# Substitutions in a minibinder against a mitochondrial translocase subunit

The target is a mitochondrial import inner membrane translocase subunit from core chlorophytes, possibly a single domain of it.

Target sequence: MSGSEEKISPELQQFLLNEQAKAQMQQTVARLTDTCWDKCVGTPGRSLGSREEACLSDCAKRFIETTQFIIQRFQQKASAGGGF

Starting binder sequence: MNKEKFLLFLDMYKDLKGKLDPSDPDSQELFKVADKFAEDVAKDLKDPSPASRKKVAEDSKKVNKALNKLVKEGKVSRKLYVQFIVARVFIQN

Predicted starting complex, target first:
């Protein structure tokens, strides 16, 4: 029961952590897609030329740089947090 | 980190590949350039260098070009194309 205590094997535990990280990043990409779409592609028509590609890249880069800073601080706090 | 972002790309690529006709020449071109990109990213993750990063960037442009052609043909949605552009920037940062 309880114990089985923490019977999640190290291999399974690592798999679950990887899947959680992937899901979180997938959510981030989806939100960026929606945001950058409205900014760069929401204009009527079907033109997806180099102008739109540059706009999308710049949009994503700006957001990712901000998000990356936030994630870095959370990782830093988790390491230092030491509730362990 | 970059490994986790690469795994996300592989997942997105696998999903897209399952939706495309494997006998279509333009889809085959996407598979070719995307496979090369994935190979070069894996090498860069194992042994990073300015040369390997440049090769990854060159491959990324080819993937975008092949994907954009499929969008123009109506085989890939515009939203999915945007997702791949965003994911590419995500991998590089």
């Amino acid at each position: 029961m309880s114990g089985s205590e923490e019977k999640i094997s190290p291999e399974l535990q690592q798999f679950l952590l990887n899947e959680q990280a992937k899901a979180q990043m997938q959510q981030t990409v989806a939100r960026l897609t929606d945001t950058c779409w409205d900014k760069c592609v929401g204009t009527p028509g079907r033109s997806l030329g180099s102008r739109e590609e540059a706009c999308l890249s710049d949009c994503a880069k700006r957001f990712i740089e901000t998000t990356q800073f936030i994630i870095q601080r959370f990782q830093q706090k988790a390491s230092a947090g030491g509730g362990f | 980190m970059n490994k986790e972002k690469f795994l996300l790309f592989l997942d997105m690529y696998k999903d897209l590949k399952g939706k495309l006709d494997p006998s279509d020449p333009d889809s085959q071109e996407l598979f070719k350039v995307a496979d090369k990109f994935a190979e070069d990213v894996a090498k860069d993750l194992k042994d990073p260098s300015p040369a390997s990063r440049k090769k990854v960037a060159e491959d990324s442009k080819k993937v975008n070009k092949a994907l954009n052609k499929l969008v123009k043909e109506g085989k890939v949605s515009r939203k999915l194309y945007v997702q791949f552009i965003v994911a590419r920037v995500f991998i590089q940062n």

All structures and outcomes here are model predictions, and none has been checked by experiment.

## Phe90→Val

With Phe90→Val in binder helix 4, the mutant ranks about level with the start, which remains the working design. Phenylalanine lies against target Met25, Val29 and Ile64. Valine keeps Val29 and Ile64 but no longer reaches Met25, so this hydrophobic patch appears to accept a smaller nonpolar side chain.

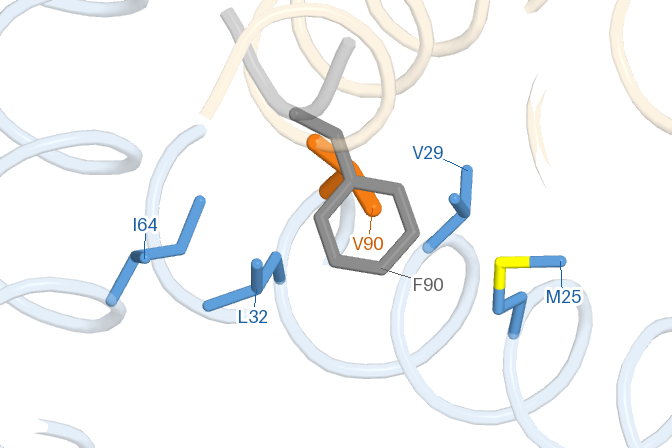
Phe90→Val, with the old side chain in gray, the new one in orange, and target Met25, Val29, Leu32 and Ile64 in blue. Throughout, dashed lines are the polar contacts of just the one model drawn; the discussion ignores those that don't recur across predictions.

## Asp11→Glu

The predicted effect of Asp11→Glu in helix 1 is neutral, and aspartate stays. Its salt bridge to target Lys22 gives way to glancing contact between the longer glutamate and target Lys22 and Gln26. Binder Tyr81 and Arg88 also lose hydrogen bonds to the target. The retained negative charge may still attract the lysine without close pairing.

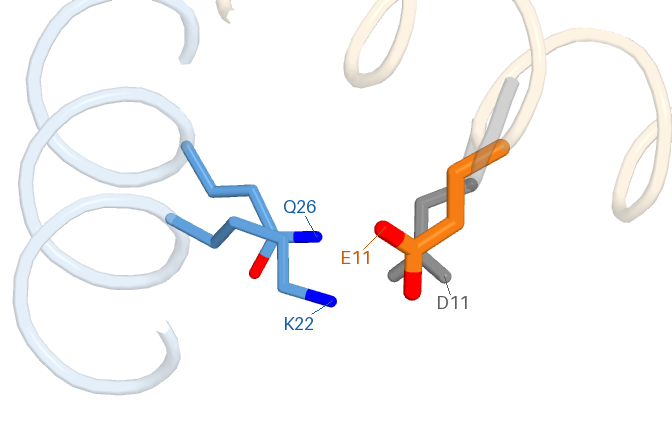
Asp11→Glu beside target Lys22 and Gln26.

## Arg78→Trp + Val86→His

Together, Arg78→Trp + Val86→His in helix 4 are predicted to destabilize the complex severely, and both are dropped. Arg78 normally rests on target Trp37 and hydrogen-bonds to the Gly45 backbone, while Val86 meets target Val29 and Leu32. The mutant cannot be placed reliably on the target. Losing the arginine's hydrogen bond or pushing a polar ring into a nonpolar patch could each be responsible.

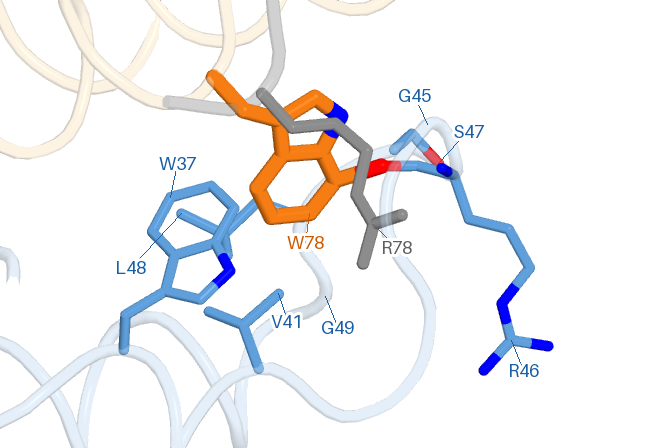
Arg78→Trp with target Trp37, Val41 and the stretch from Gly45 to Gly49.

## Glu4→Thr + Leu8→Val

The helix 1 mutant Glu4→Thr + Leu8→Val is predicted to bind better and becomes the working design. Position 4 shifts from target Met25 to Ala21 and Lys22. Val8 keeps leucine's contacts with target Met25 and Gln26 and adds Lys22, while binder Phe90 now reaches target Phe63. Shorter side chains may let the helices settle closer, though neither substitution can be credited separately.

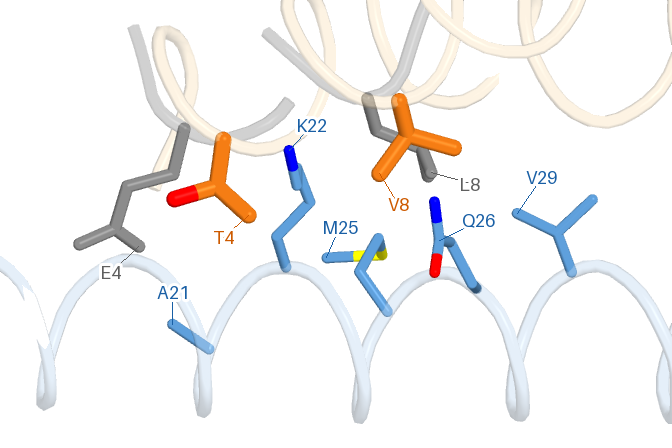
Glu4→Thr + Leu8→Val facing target Ala21, Lys22, Met25 and Gln26.

## Val89→Leu

Val89→Leu in helix 4 ranks far worse than the working design and is set aside. Valine fits against target Ser57, Ala60 and Lys61, whereas the leucine mutant has no dependable modelled arrangement. Both side chains are hydrophobic, so size or shape is the likely problem: there may be little room for extra length against this target helix.

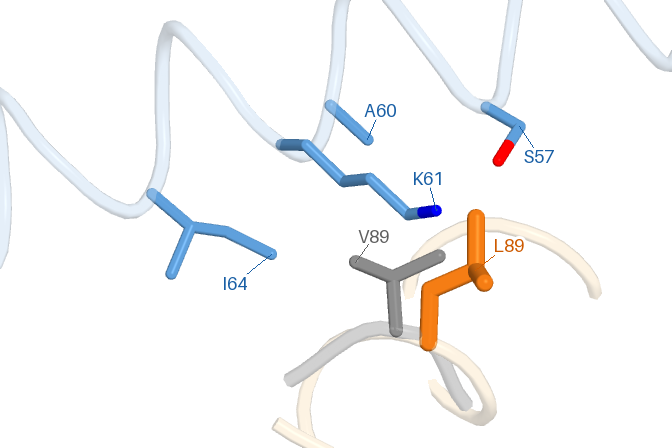
Val89→Leu among target Ser57, Ala60, Lys61 and Ile64.

## Asp11→Gln

Asp11→Gln gives a poorer predicted binder, so aspartate is kept. The salt bridge to target Lys22 disappears, and glutamine only grazes Lys22 and Gln26. Binder Phe90 also loses target Met25 and Phe63, although binder Thr4 gains Met25. Similarly sized glutamate was tolerated in the starting design, which suggests that negative charge matters more here than the exact bridge.

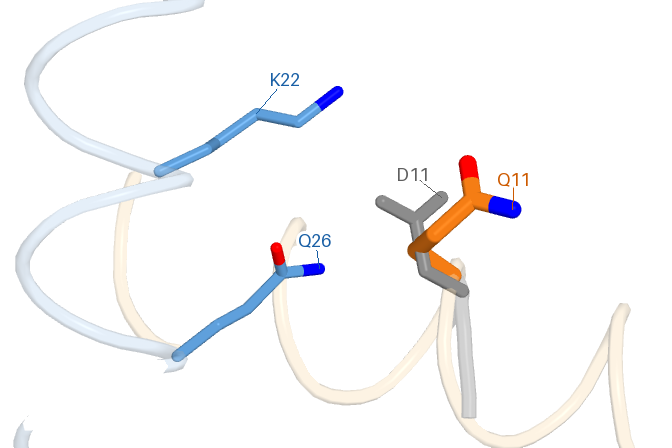
Asp11→Gln next to target Lys22 and Gln26.

## Asn68→Leu

The ranking hardly moves with Asn68→Leu in helix 3, and the working design is unchanged. Asparagine hydrogen-bonds to the backbone of target Leu48, while leucine makes nonpolar contact with that loop residue. Binder Arg78 loses contact with target Pro44, and binder Tyr81 loses its hydrogen bond to target Glu53. The new packing may roughly offset these losses.

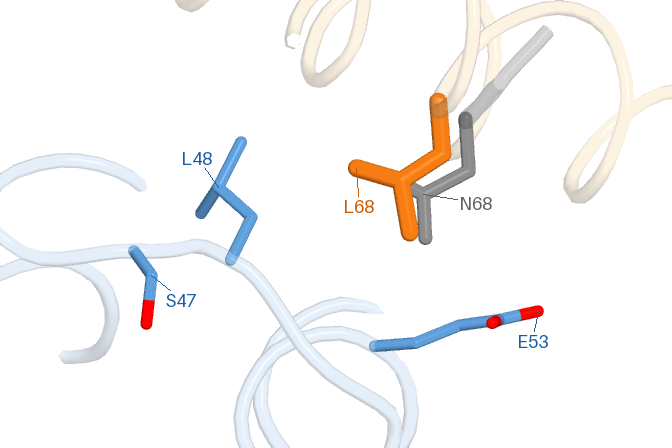
Asn68→Leu near target Ser47, Leu48 and Glu53.

## Arg78→Phe + Gln83→Ala

For Arg78→Phe + Gln83→Ala in helix 4, the predicted effect is strongly negative, and neither is retained. In the working design, Arg78 lies against target Trp37 and Pro44, and Gln83 against target Thr33. The mutant's position is too uncertain for its contacts to be read. Phenylalanine removes a charge and hydrogen-bond donors, and alanine removes most of a side chain, but this pair cannot separate their effects.

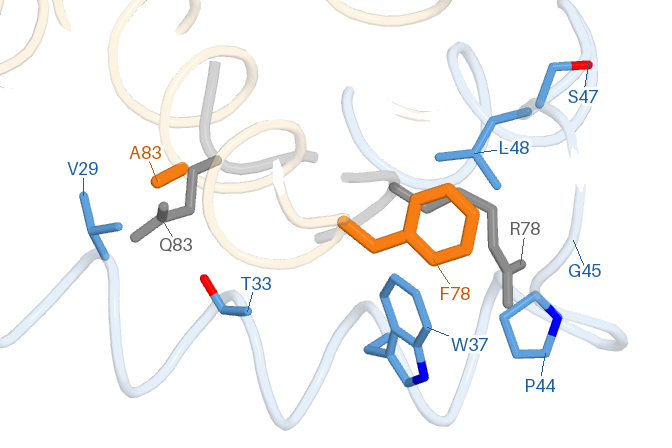
Arg78→Phe + Gln83→Ala with target Thr33, Trp37, Pro44 and Gly45.

## Ile85→His

Ile85→His in helix 4 is predicted to bind about as well as the working design and is not adopted. Histidine preserves isoleucine's contact with target Leu56, leans on Glu53, and hydrogen-bonds to the Glu53 backbone and to Ser57. Binder Thr4 gains target Met25, while binder Val89 loses target Lys61. The new hydrogen bonds may only repay the cost of taking polar groups out of water.

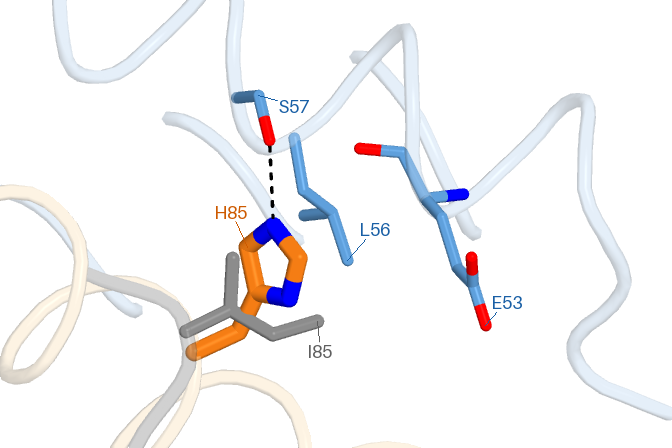
Ile85→His against target Glu53, Leu56 and Ser57.

## Asp11→Phe + Val89→Met

Combining Asp11→Phe + Val89→Met yields a much poorer predicted binder, which is discarded. No reliable complex emerges. Phenylalanine cannot reproduce the salt bridge to target Lys22, and methionine is longer than the valine seated against target Ser57, Ala60 and Lys61. Either could do harm, in line with the earlier loss of charge at position 11 and added length at position 89.

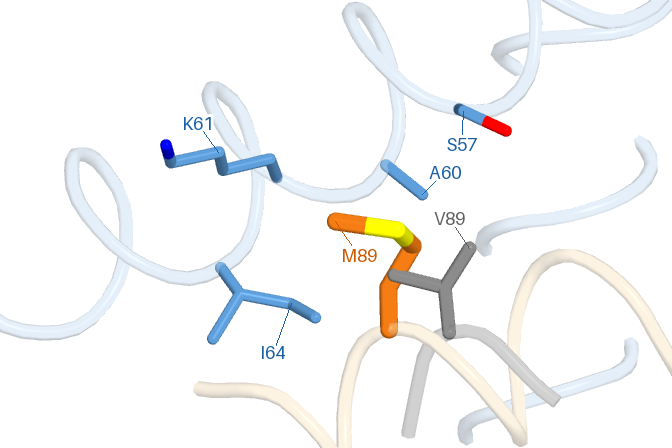
Val89→Met beside target Ser57, Ala60, Lys61 and Ile64.

## Lys79→Met + Gln83→Tyr

The helix 4 pair Lys79→Met + Gln83→Tyr ranks worse and is not carried forward. Methionine keeps lysine's contact with target Trp37 but loses Thr33 and the salt bridge to Asp34. Tyrosine extends position 83 from target Thr33 onto Val29 and Ala30. Meanwhile, binder Thr4 loses target Ala21 and Lys22, and binder Val8 loses target Gln26. The added aromatic packing apparently cannot make up for the missing charge pair and a looser helix 1.

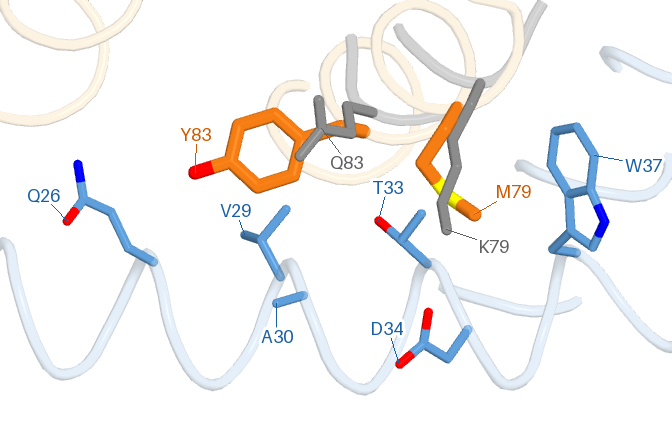
Lys79→Met + Gln83→Tyr along target Val29, Ala30, Thr33, Asp34 and Trp37.

## Tyr81→Leu

Tyr81→Leu in helix 4 is predicted to stabilize the complex and joins the working design. Tyrosine contacts target Leu48 and Glu53 and hydrogen-bonds to the latter. Leucine retains only Leu48, and binder Asn93 loses target Ile64. These contacts do not explain the gain, but the tyrosine's hydrogen bond seems dispensable.

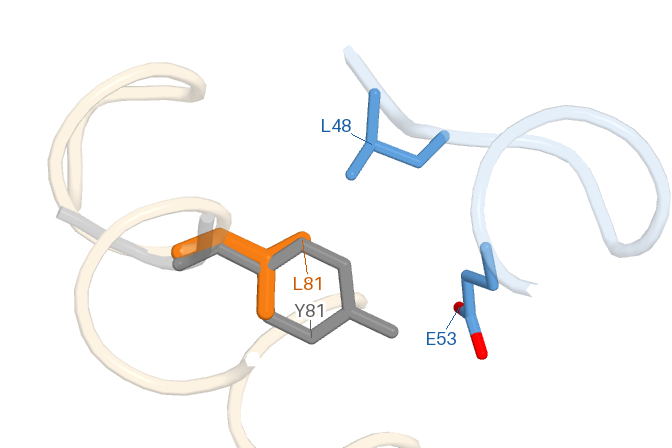
Tyr81→Leu with target Leu48 and Glu53.

## Arg78→Phe

On its own, Arg78→Phe ranks far worse, so arginine stays. Arginine runs along target Trp37 and the loop from Pro44 to Ser47, hydrogen-bonding to the backbones of Thr43 and Gly45. Phenylalanine still touches Trp37 and much of the loop but forms neither bond. Among other shifts, binder Lys79 loses packing against target Asp34, while binder Arg88 gains a hydrogen bond to target Ser57.

The loop probably needs arginine's ability to donate hydrogen bonds to backbone carbonyls. That would also fit both earlier double mutants with an aromatic residue here.

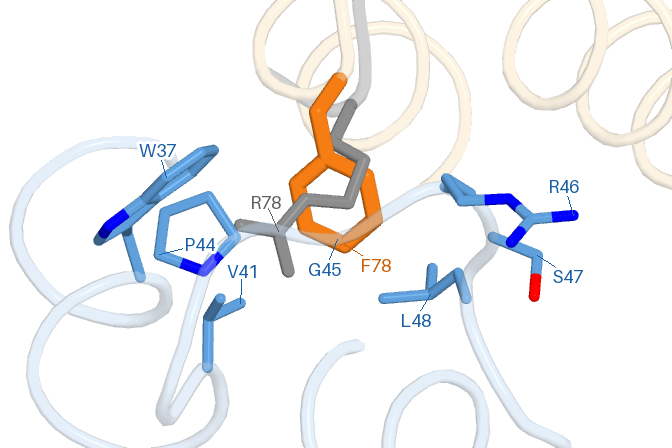
Arg78→Phe beside target Trp37, Val41 and the loop from Pro44 to Leu48.

## Lys5→Ala

Lys5→Ala in helix 1 has a positive predicted effect and enters the working design. Alanine touches target Met25 just as lysine does. The additions come from its neighbours, with binder Thr4 reaching Met25 and binder Leu7 reaching target Lys22. Trimming a long, charged side chain may let this helix sit more snugly.

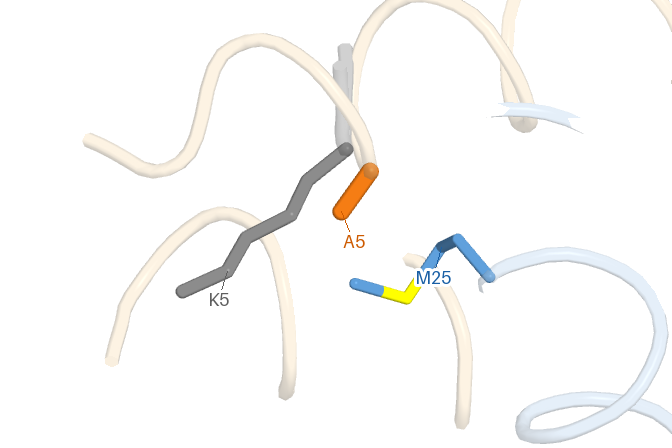
Lys5→Ala next to target Met25.

## Leu7→Glu + Ile85→His

With Leu7→Glu + Ile85→His, in helices 1 and 4, the mutant is predicted to bind worse, and neither substitution is kept. Leu7 rests against target Lys22, which glutamate only brushes despite its opposite charge. His85 keeps target Leu56 and hydrogen-bonds to Ser57, while contact with target Lys61 passes from binder Val89 to Asn93. Ile85→His alone was neutral, so Leu7→Glu is the likelier cause, although the working design has changed since then.

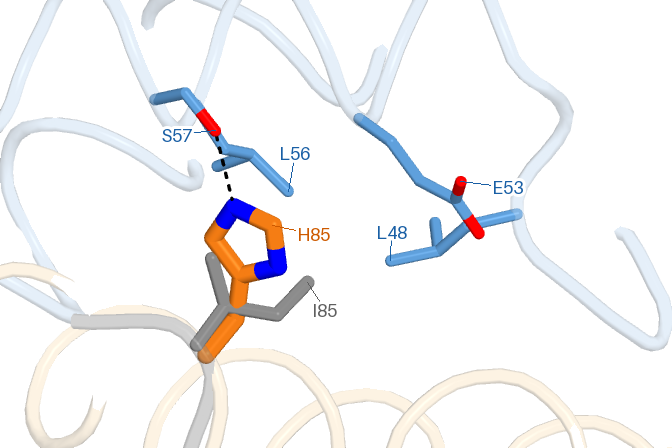
Ile85→His among target Leu48, Glu53, Leu56 and Ser57.

## Leu81→His + Val82→Ala

Leu81→His + Val82→Ala in helix 4 makes a better predicted binder, and both are carried forward. Histidine keeps the contact with target Leu48, while alanine holds target Trp37 and Leu56 but gives up Thr33. Binder Arg78 gains target Leu48, and binder Ile85 gains target Glu53 and Ser57. Less bulk at position 82 might allow a closer approach, but the benefit can only be assigned to the pair.

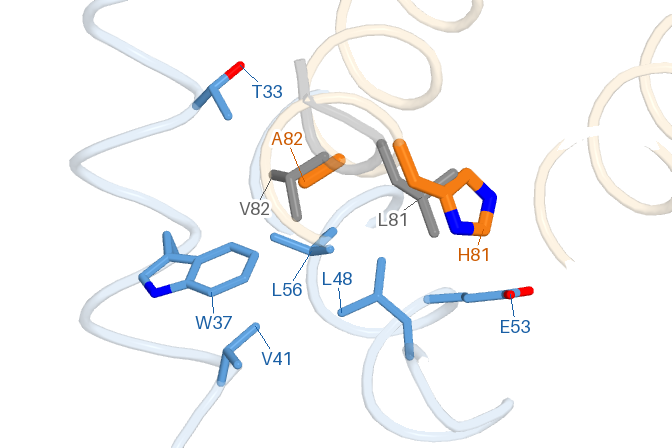
Leu81→His + Val82→Ala with target Thr33, Trp37, Leu48 and Leu56.

## The final design

The best design overall carries Glu4→Thr + Lys5→Ala + Leu8→Val + Tyr81→His + Val82→Ala. It ranks far better than the start, and its interface is predicted with confidence.

Final binder sequence: MNKTAFLVFLDMYKDLKGKLDPSDPDSQELFKVADKFAEDVAKDLKDPSPASRKKVAEDSKKVNKALNKLVKEGKVSRKLHAQFIVARVFIQN

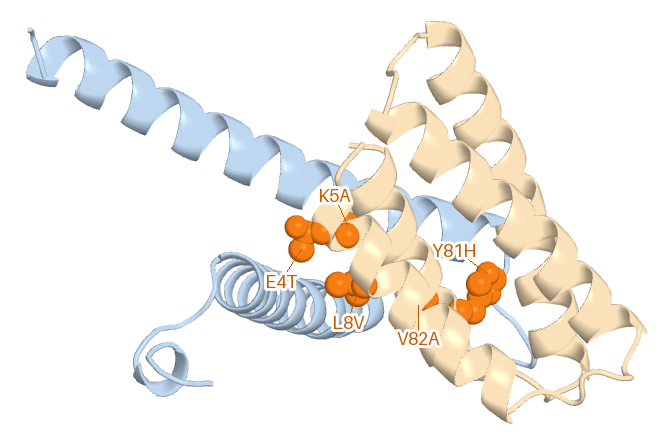
The whole final complex, with the target in pale blue, the binder in pale orange and side chains that differ from the start as orange spheres.

## What the predictions favor

Binder helix 4 carries most of the interface. The predictions favor arginine at position 78, lying on target Trp37 and hydrogen-bonding to the loop backbone. Beside it, binder Lys79 pairs with target Asp34, though its contribution is never isolated. Binder Val86, Val89 and Phe90 supply nonpolar contact with the target helices. Position 89 appears to need a compact side chain, whereas position 90 tolerates valine and position 85 tolerates histidine. At position 81, leucine ranks above tyrosine, and histidine paired with Ala82 ranks higher still.

On helix 1, the predictions favor small residues, Thr4, Ala5 and Val8, against the target surface from Ala21 to Gln26. Target Lys22 appears best served by a negative charge at binder position 11 and probably a nonpolar side chain at position 7. On helix 3, position 68 accepts either asparagine or leucine beside the target loop.

The substitutions to avoid are aromatic replacements at binder position 78, longer side chains at 89 and loss of charge at 11. Histidine at 86, glutamate at 7, methionine at 79 and changes at 83 are also suspect, although they appear only in double mutants.